# Side-chain changes in a minibinder against a DUF2968 domain-containing protein

The site on this DUF2968 domain-containing protein from Burkholderia vietnamiensis posed a problem of mixed chemistry: aliphatic and aromatic side chains lay among charged and polar ones, and a 65-residue minibinder had to accommodate both. Nothing described here was made or assayed; all structures and effects on binding are computed predictions.

Target sequence: MATLSPEPPRADPDGHGTVDELIQRIHDTELVELRTTYNGNYGASLFFYPVQMAYYVALFQDKHFWRVIKTQDETRAEAVYVAFVQQTVALAQGEIRRSRLQAQQAVVERMIGWTQARARHLQADLSVAQTQQAKSQVRQQQMQAEIATLDAQNERARTQLRQMQSTVRALQWQVEGGAP

Starting binder sequence: MTPEELLAAVDDPDFDVSGKSEAEIREMGRALLARPDGESNVEYKLANLRLYQRWREQRARARRR

This is the structural model for those sequences.
């Protein structure tokens, strides 16, 4: 029967290769959770695996491990954990800033909507006013034309009156013996 | 108990599992891990680990009495 050798320590500078290993250790329930810190959707955990006397330091986001560092050096494990916690703070601050900017954008978008609605209402009011002004101008032109017609009729009537007065004078002159 | 209810309960300091057998705790843990999002969900993985640790600690205290 073959004797299993102890698993050698692993170092994964990228953290991806030890993620599956940590997941396996969690299923075994032999892993001891020493500390976990949450910052928004991010978190960092420090685990101890007694079988290998090894530490796992994990960084996770939105329910998924991002990076995992495995080391048997307790001092290094604690230093990495502190660094991951600081990274979660920085990431969470970025998320808050993004959420604030998104909220500001939503406010501006609503303001644009209100302004567009107001502009449409004012354009409709302006269209009505322009139509009424055009109708008033047509009525005014018709009235001016009527006044001009009446003025012309009055001038013709005055001219006709002067002609009749002249005729009467001429007839009076003939009756009193002036003509020929 | 649903896995979501158990997830919340594990974080409750008053959640008492000292009366459970080891088989019962392991079954509860398997239920946490059987979710459709599978093995990738860190919240349920940590809940499973915390459940088992809570049980061991509470049982150890109960034996001392």
């Amino acid at each position: 029967m073959a004797t299993l050798s102890p698993e050698p320590p692993r170092a994964d500078p990228d953290g991806h290769g030890t993620v599956d290993e940590l997941i396996q250790r969690i299923h075994d329930t032999e892993l001891v959770e020493l500390r976990t810190t949450y910052n928004g959707n991010y978190g960092a955990s420090l685990f101890f695996y007694p079988v290998q006397m090894a530490y796992y330091v994990a960084l996770f986001q939105d329910k998924h491990f991002w990076r995992v560092i495995k080391t048997q050096d307790e001092t290094r494990a604690e230093a990495v954990y502190v660094a991951f916690v600081q990274q979660t703070v920085a990431l969470a601050q970025g998320e808050i800033r993004r959420s604030r900017l998104q909220a500001q954008q939503a406010v501006v978008e609503r303001m644009i909507g209100w302004t567009q609605a107001r502009a449409r209402h004012l354009q409709a009011d302006l269209s009505v006013a322009q139509t009424q002004q055009a109708k008033s101008q047509v009525r005014q032109q018709q009235m001016q034309a009527e006044i001009a017609t009446l003025d012309a009729q009055n001038e013709r009537a005055r001219t006709q009156l002067r002609q009749m007065q002249s005729t009467v004078r001429a007839l009076q002159w003939q009756v009193e013996g002036g003509a020929p | 108990m649903t896995p979501e209810e158990l997830l919340a309960a594990v974080d409750d300091p008053d959640f008492d599992v000292s009366g459970k057998s080891e088989a019962e705790i392991r079954e509860m843990g398997r239920a946490l891990l059987a979710r459709p999002d599978g093995e990738s969900n860190v919240e349920y993985k940590l809940a499973n680990l915390r459940l088992y640790q809570r049980w061991r600690e509470q049982r150890a205290r109960a034996r001392r009495r």

The binder engaged the target mainly through its third helix and the preceding loop. Each round altered the parent sequence, meaning the best binder up to that point.

## 1. p.Glu43Asp + p.Asn48Tyr

Predicted affinity rose, and both changes were kept. In the third helix, Asp43 added a salt bridge to target Lys63, which the longer glutamate had only rested against. Asn48 had grazed the target, whereas the tyrosine ring lay against target Ile26 and His27. Either change could have supplied the gain.

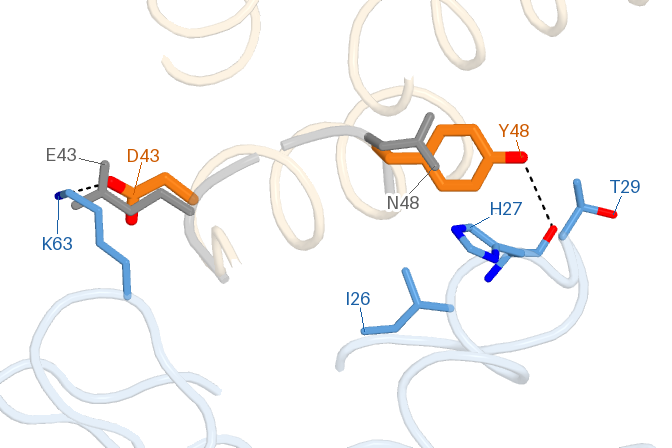
Binder p.Glu43Asp and p.Asn48Tyr near target Ile26, His27, Thr29 and Lys63, with old side chains gray, new ones orange and target residues blue. Dashes in these pictures mark polar contacts in a single prediction; the discussion ignores those that don't recur across predictions.

## 2. p.Arg26Lys + p.Lys45Leu

The modelled interface improved greatly, and this pair entered the parent sequence. Leu45 retained the lysine's contacts with target Ile23 and Ile26 and also reached Phe65. Removing a charge from this hydrophobic patch was the likelier cause, since binder position 26, in the second helix, only brushed target Thr29 with either residue.

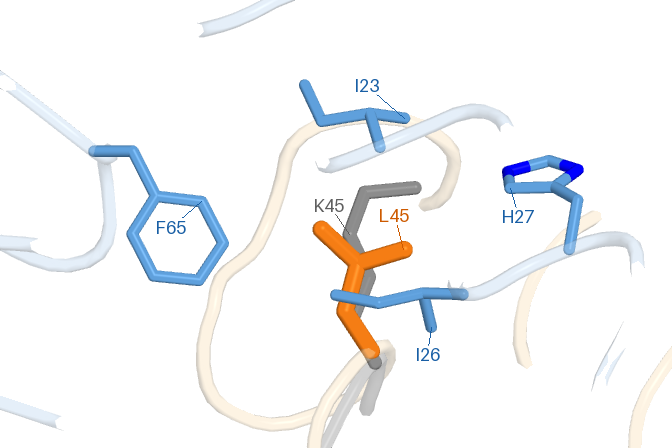
Binder p.Lys45Leu with target Ile23, Ile26, His27 and Phe65.

## 3. p.Leu33Phe + p.Glu39Gln + p.Val42Thr

The variant tied with its parent in the prediction and was set aside. Phe33 met target His27 as leucine had, while Gln39, in the loop, loosened its contact with that ring. Thr42, shaped like valine, preserved the fit against target Phe60, Lys63, His64 and Phe65 and the backbone hydrogen bond to Lys63.

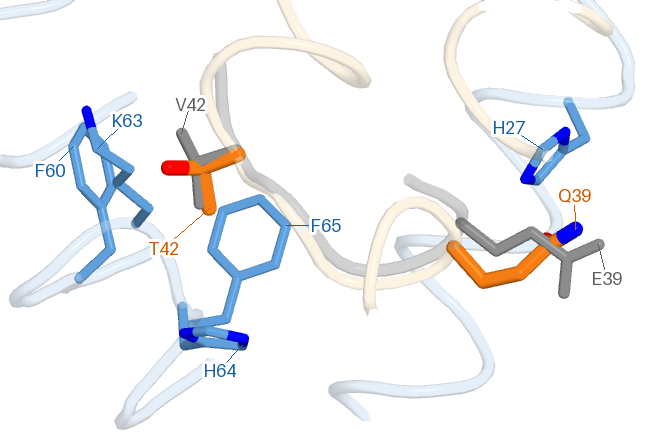
Binder p.Glu39Gln and p.Val42Thr with target His27, Phe60, Lys63, His64 and Phe65.

## 4. p.Leu33Tyr + p.Asp43Glu + p.Leu45Phe

This combination underperformed in silico. Tyr33 lost steady contact with target His27, as did binder Glu39 and Tyr48. Glu43 kept the salt bridge to target Lys63 but no longer nestled against it. Phe45 reached further, to target Leu22, Leu31 and Phe47, yet the broader contact evidently did not compensate.

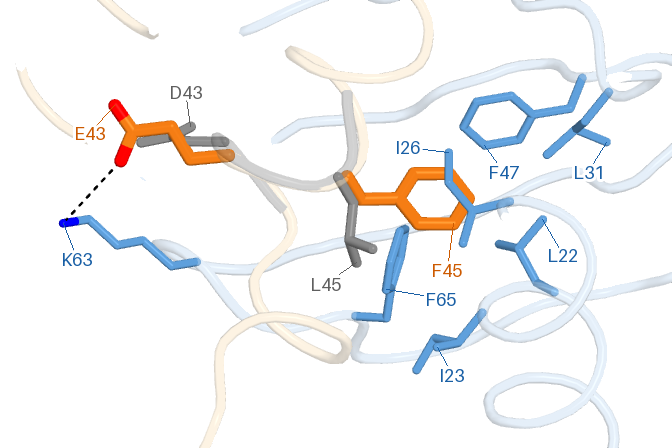
Binder p.Asp43Glu and p.Leu45Phe with target Leu22, Ile23, Ile26, Leu31, Phe47, Lys63 and Phe65.

## 5. p.Leu49Val + p.Tyr52Leu

Predicted affinity held level, and the parent sequence stood. The shorter Val49 gave up target Leu31 and Phe47, touching Ile26 and Glu33, while Leu52 replaced tyrosine against target Thr29. New hydrogen bonds from binder Gln53 and Arg56 to the target backbone may have offset the loss.

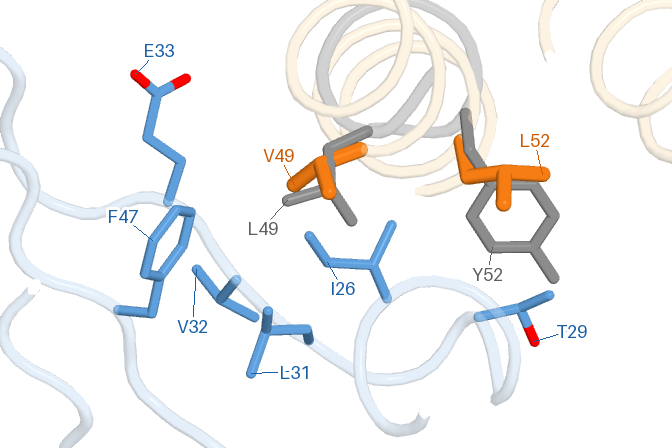
Binder p.Leu49Val and p.Tyr52Leu with target Ile26, Thr29, Leu31, Val32, Glu33 and Phe47.

## 6. p.Asp37Leu + p.Leu46Phe

The modelled interface deteriorated sharply, leaving no reliable binding arrangement. In the parent, loop residue Asp37 had hydrogen-bonded to target His64, and Leu46 had rested on target Phe47. Leucine could not supply that bond, and phenylalanine may have been too bulky at position 46.

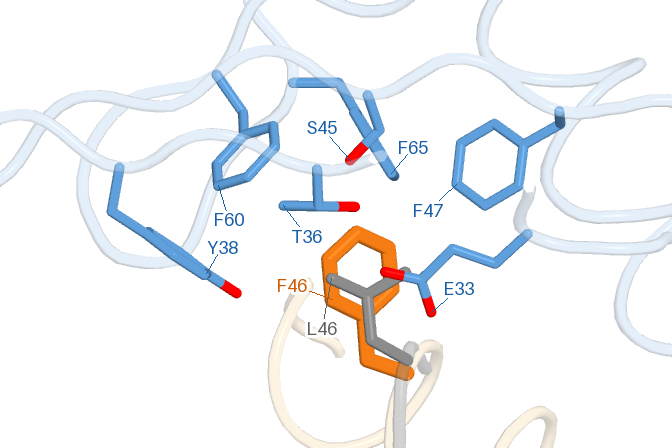
Binder p.Leu46Phe with target Glu33, Thr36, Tyr38, Ser45, Phe47, Phe60 and Phe65.

## 7. p.Leu45Phe + p.Tyr48Asn

The pair came out behind in the prediction. Phe45 touched the same target residues as leucine. Asn48 hydrogen-bonded to the backbone of target Ile26 but surrendered the tyrosine's contacts with His27 and Thr29. Lost ring coverage was plausible as a cause, although Phe45 had now appeared in two weaker predictions.

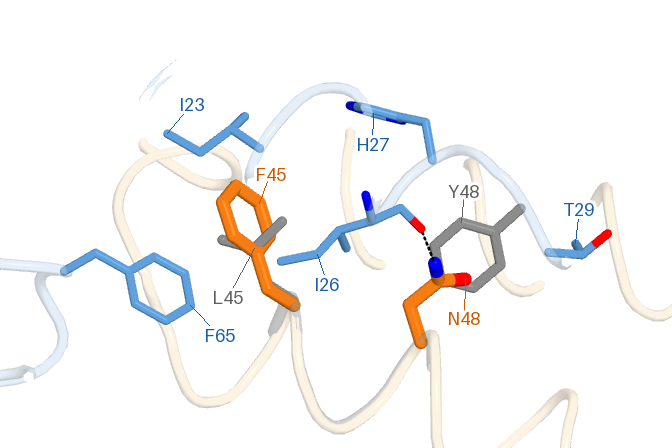
Binder p.Leu45Phe and p.Tyr48Asn with target Ile23, Ile26, His27, Thr29 and Phe65.

## 8. p.Asp37Gly + p.Tyr48Trp

The variant scored alongside its parent in silico and was not retained. Trp48 covered target Ile26 and Thr29 and hydrogen-bonded to the backbone of Ile26 and His27. Gly37 forfeited the bond to target His64. Unless tryptophan masked a cost, that bond was dispensable, pointing suspicion in round 6 toward binder Phe46.

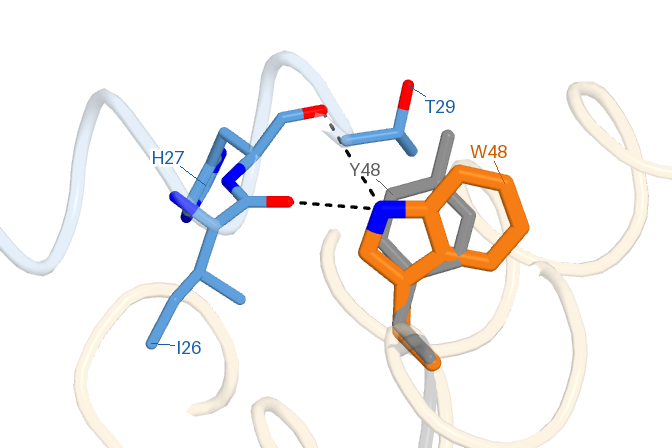
Binder p.Tyr48Trp with target Ile26, His27 and Thr29.

## 9. p.Glu39Arg + p.Tyr52Phe

The prediction was essentially unchanged, so neither change was kept. Arg39 leaned on target His27 as glutamate had, despite the reversed charge, and Phe52 stayed against target Thr29. Neither the acid nor the tyrosine hydroxyl appeared essential.

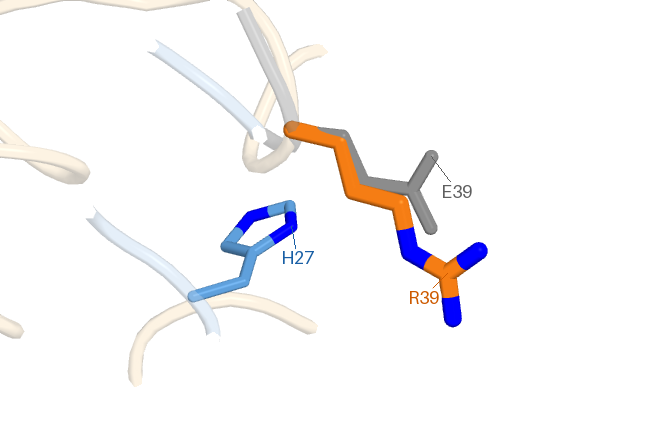
Binder p.Glu39Arg beside target His27.

## 10. p.Val42Arg + p.Tyr48Asn

Predicted affinity fell steeply, and the binder could not be placed with confidence. Val42 had fitted among target Phe60, Lys63, His64 and Phe65, surroundings probably ill suited to a long cation. Asn48 again removed the ring that had covered target His27 and Thr29.

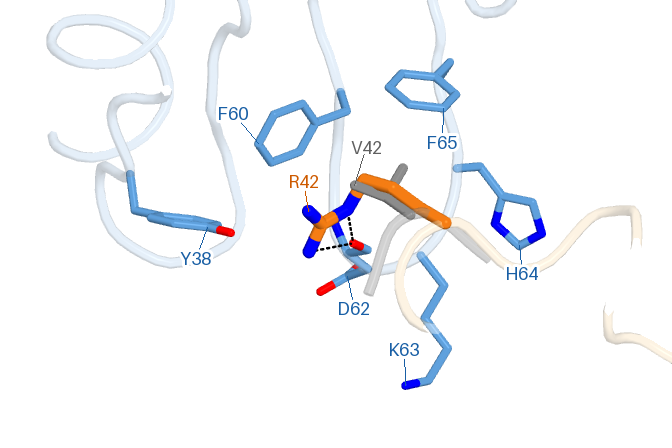
Binder p.Val42Arg with target Tyr38, Phe60, Asp62, Lys63, His64 and Phe65.

## 11. p.Ser40Arg + p.Val42Arg

This variant scored far below the parent in silico. Arg40, replacing a loop serine that skimmed the target, formed a salt bridge with target Asp20. Arg42 kept the valine's contacts and added hydrogen bonds to target Tyr38 and the Asp62 backbone. However, binder Glu39 and Tyr48 lost target His27. Arg42, common to this round and the previous one, was the likely liability, though never tried alone.

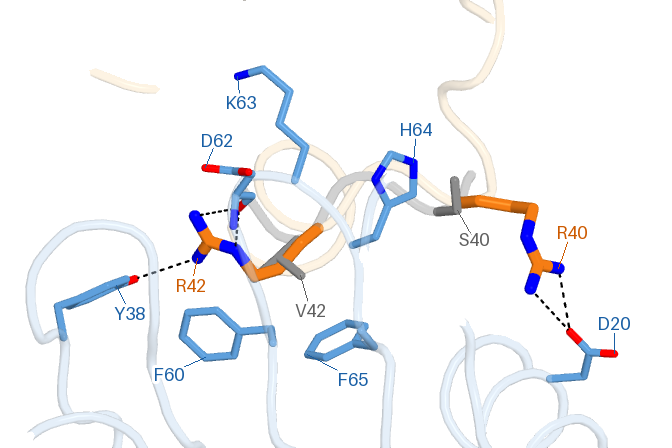
Binder p.Ser40Arg and p.Val42Arg with target Asp20, Tyr38, Phe60, Asp62, Lys63, His64 and Phe65.

## 12. p.Leu33Phe + p.Glu39Gln + p.Ser40Asp

The trio came out ahead in the prediction, and all three changes were carried forward. Gln39 now hydrogen-bonded to target His27 through both backbone and side chain, while Phe33 stayed against that residue and binder Leu45 reached it too. Asp40, like serine, only skimmed target Ile23, Lys63 and His64. Because Phe33 and Gln39 had brought no gain alongside Thr42 in round 3, Asp40 may have helped by positioning the loop or attracting target Lys63, but its contacts did not establish this.

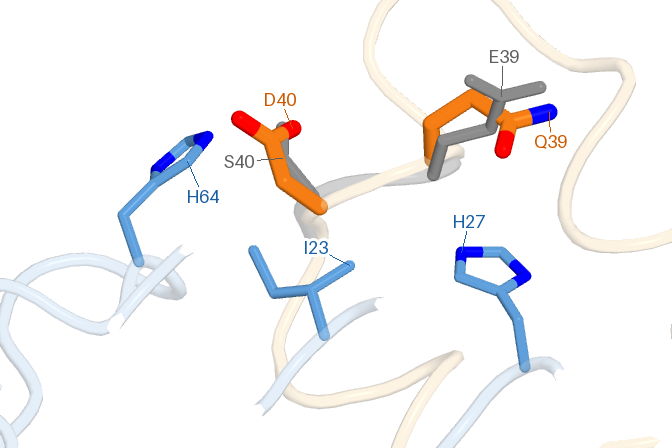
Binder p.Glu39Gln and p.Ser40Asp with target Ile23, His27 and His64.

## 13. p.Glu27Ala + p.Val42Thr

The modelled interface neither improved nor deteriorated, and the parent remained. Binder position 27, in the second helix, made no steady target contact with either residue. Thr42 reproduced the valine's fit and added a hydrogen bond to the backbone of target Lys63, perhaps just repaying the cost of burying a hydroxyl.

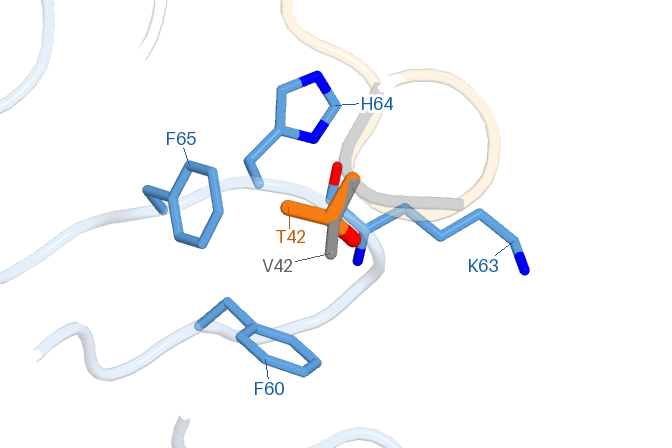
Binder p.Val42Thr with target Phe60, Lys63, His64 and Phe65.

## 14. p.Leu49Ala + p.Arg50Leu

The pair underperformed severely in silico, yielding no dependable complex. Leu49 had bridged target Ile26, Leu31, Glu33 and Phe47, while Arg50 had formed a salt bridge with target Glu33 and a hydrogen bond with Tyr38. Alanine offered little hydrophobic surface and leucine could make neither polar interaction; their separate costs were unresolved.

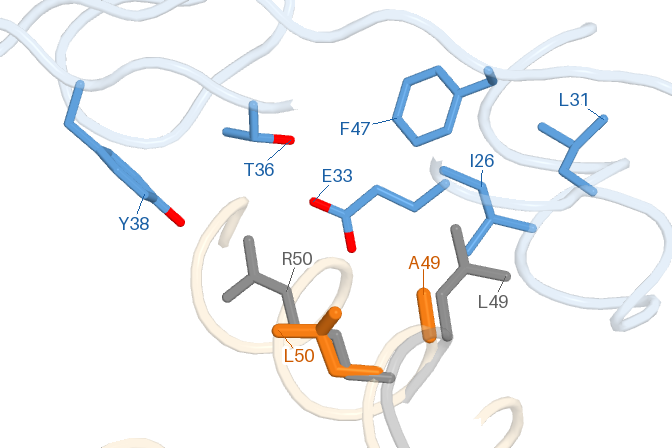
Binder p.Leu49Ala and p.Arg50Leu, laid onto the parent's pose, with target Ile26, Leu31, Glu33, Thr36, Tyr38 and Phe47.

## 15. p.Glu27Ala + p.Val42Thr + p.Leu46Ile

Predicted affinity stayed about the same, and nothing was adopted. Ala27 and Thr42 behaved as in round 13, so the similar result indicated that isoleucine was tolerated. Ile46 touched target Phe60 instead of Phe47, and binder Arg50 lost its hydrogen bond to target Tyr38.

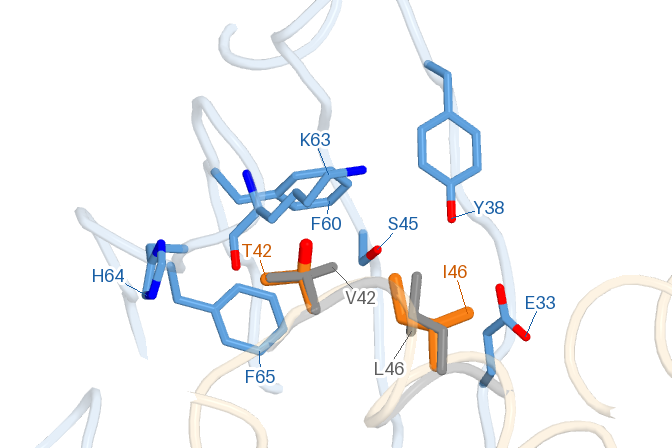
Binder p.Val42Thr and p.Leu46Ile with target Glu33, Tyr38, Ser45, Phe60, Lys63, His64 and Phe65.

## 16. p.Lys26Arg + p.Leu46Ile + p.Arg63Ala

The variant matched its parent in the prediction without displacing it. Arg26 gained a hydrogen bond to target Thr29, whereas Ile46 only grazed target Phe47 and its neighbors. Binder position 63, late in the third helix, had no steady target contact before or after. Restoring Arg26 without evident penalty supported Leu45 as the main contributor in round 2.

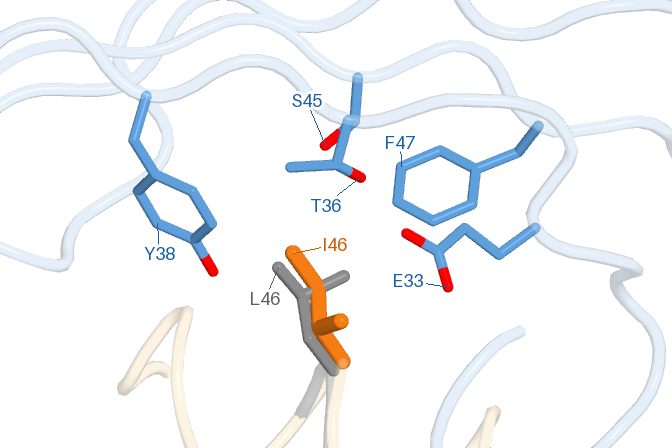
Binder p.Leu46Ile with target Glu33, Thr36, Tyr38, Ser45 and Phe47.

## Final design and preferences of the site

The best design came from round 12 and combined the changes of rounds 1, 2 and 12. It scored far above the starting binder in silico, with a confidently modelled interface.

Final binder sequence: MTPEELLAAVDDPDFDVSGKSEAEIKEMGRALFARPDGQDNVDYLLAYLRLYQRWREQRARARRR

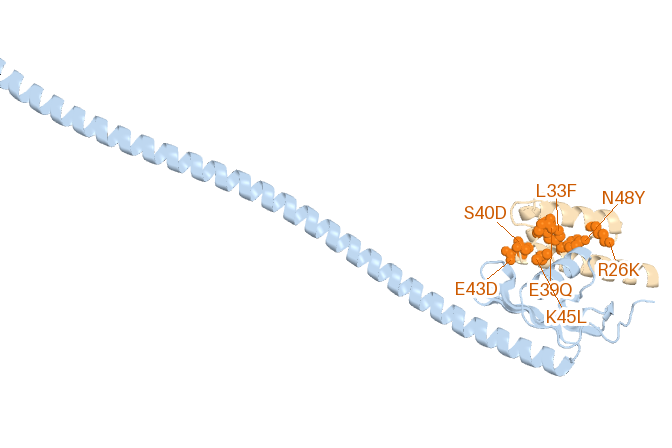
The final complex, with the target pale blue, the binder pale orange and side chains differing from the start as orange spheres.

The predictions favored a hydrophobic face on the binder's third helix: compact valine or threonine at 42 against target Phe60 and Phe65, leucine at 45 against target Ile23 and Ile26, and aliphatic residues at 46 and 49 near target Phe47. Around this face, they favored a large aromatic at binder position 48 near target His27 and Thr29, Asp43 paired with target Lys63, and Arg50 paired with target Glu33. Binder Phe33, Gln39 and Asp40 were favored as a set, the first two engaging target His27, while position 52 accepted tyrosine, phenylalanine or leucine.

Within the limits of changes tested in combination, the predictions argued against long cations at binder positions 42 and 45, phenylalanine at 45 or 46, and removing Leu49 and Arg50 together. Extra contacts alone did not ensure higher predicted affinity.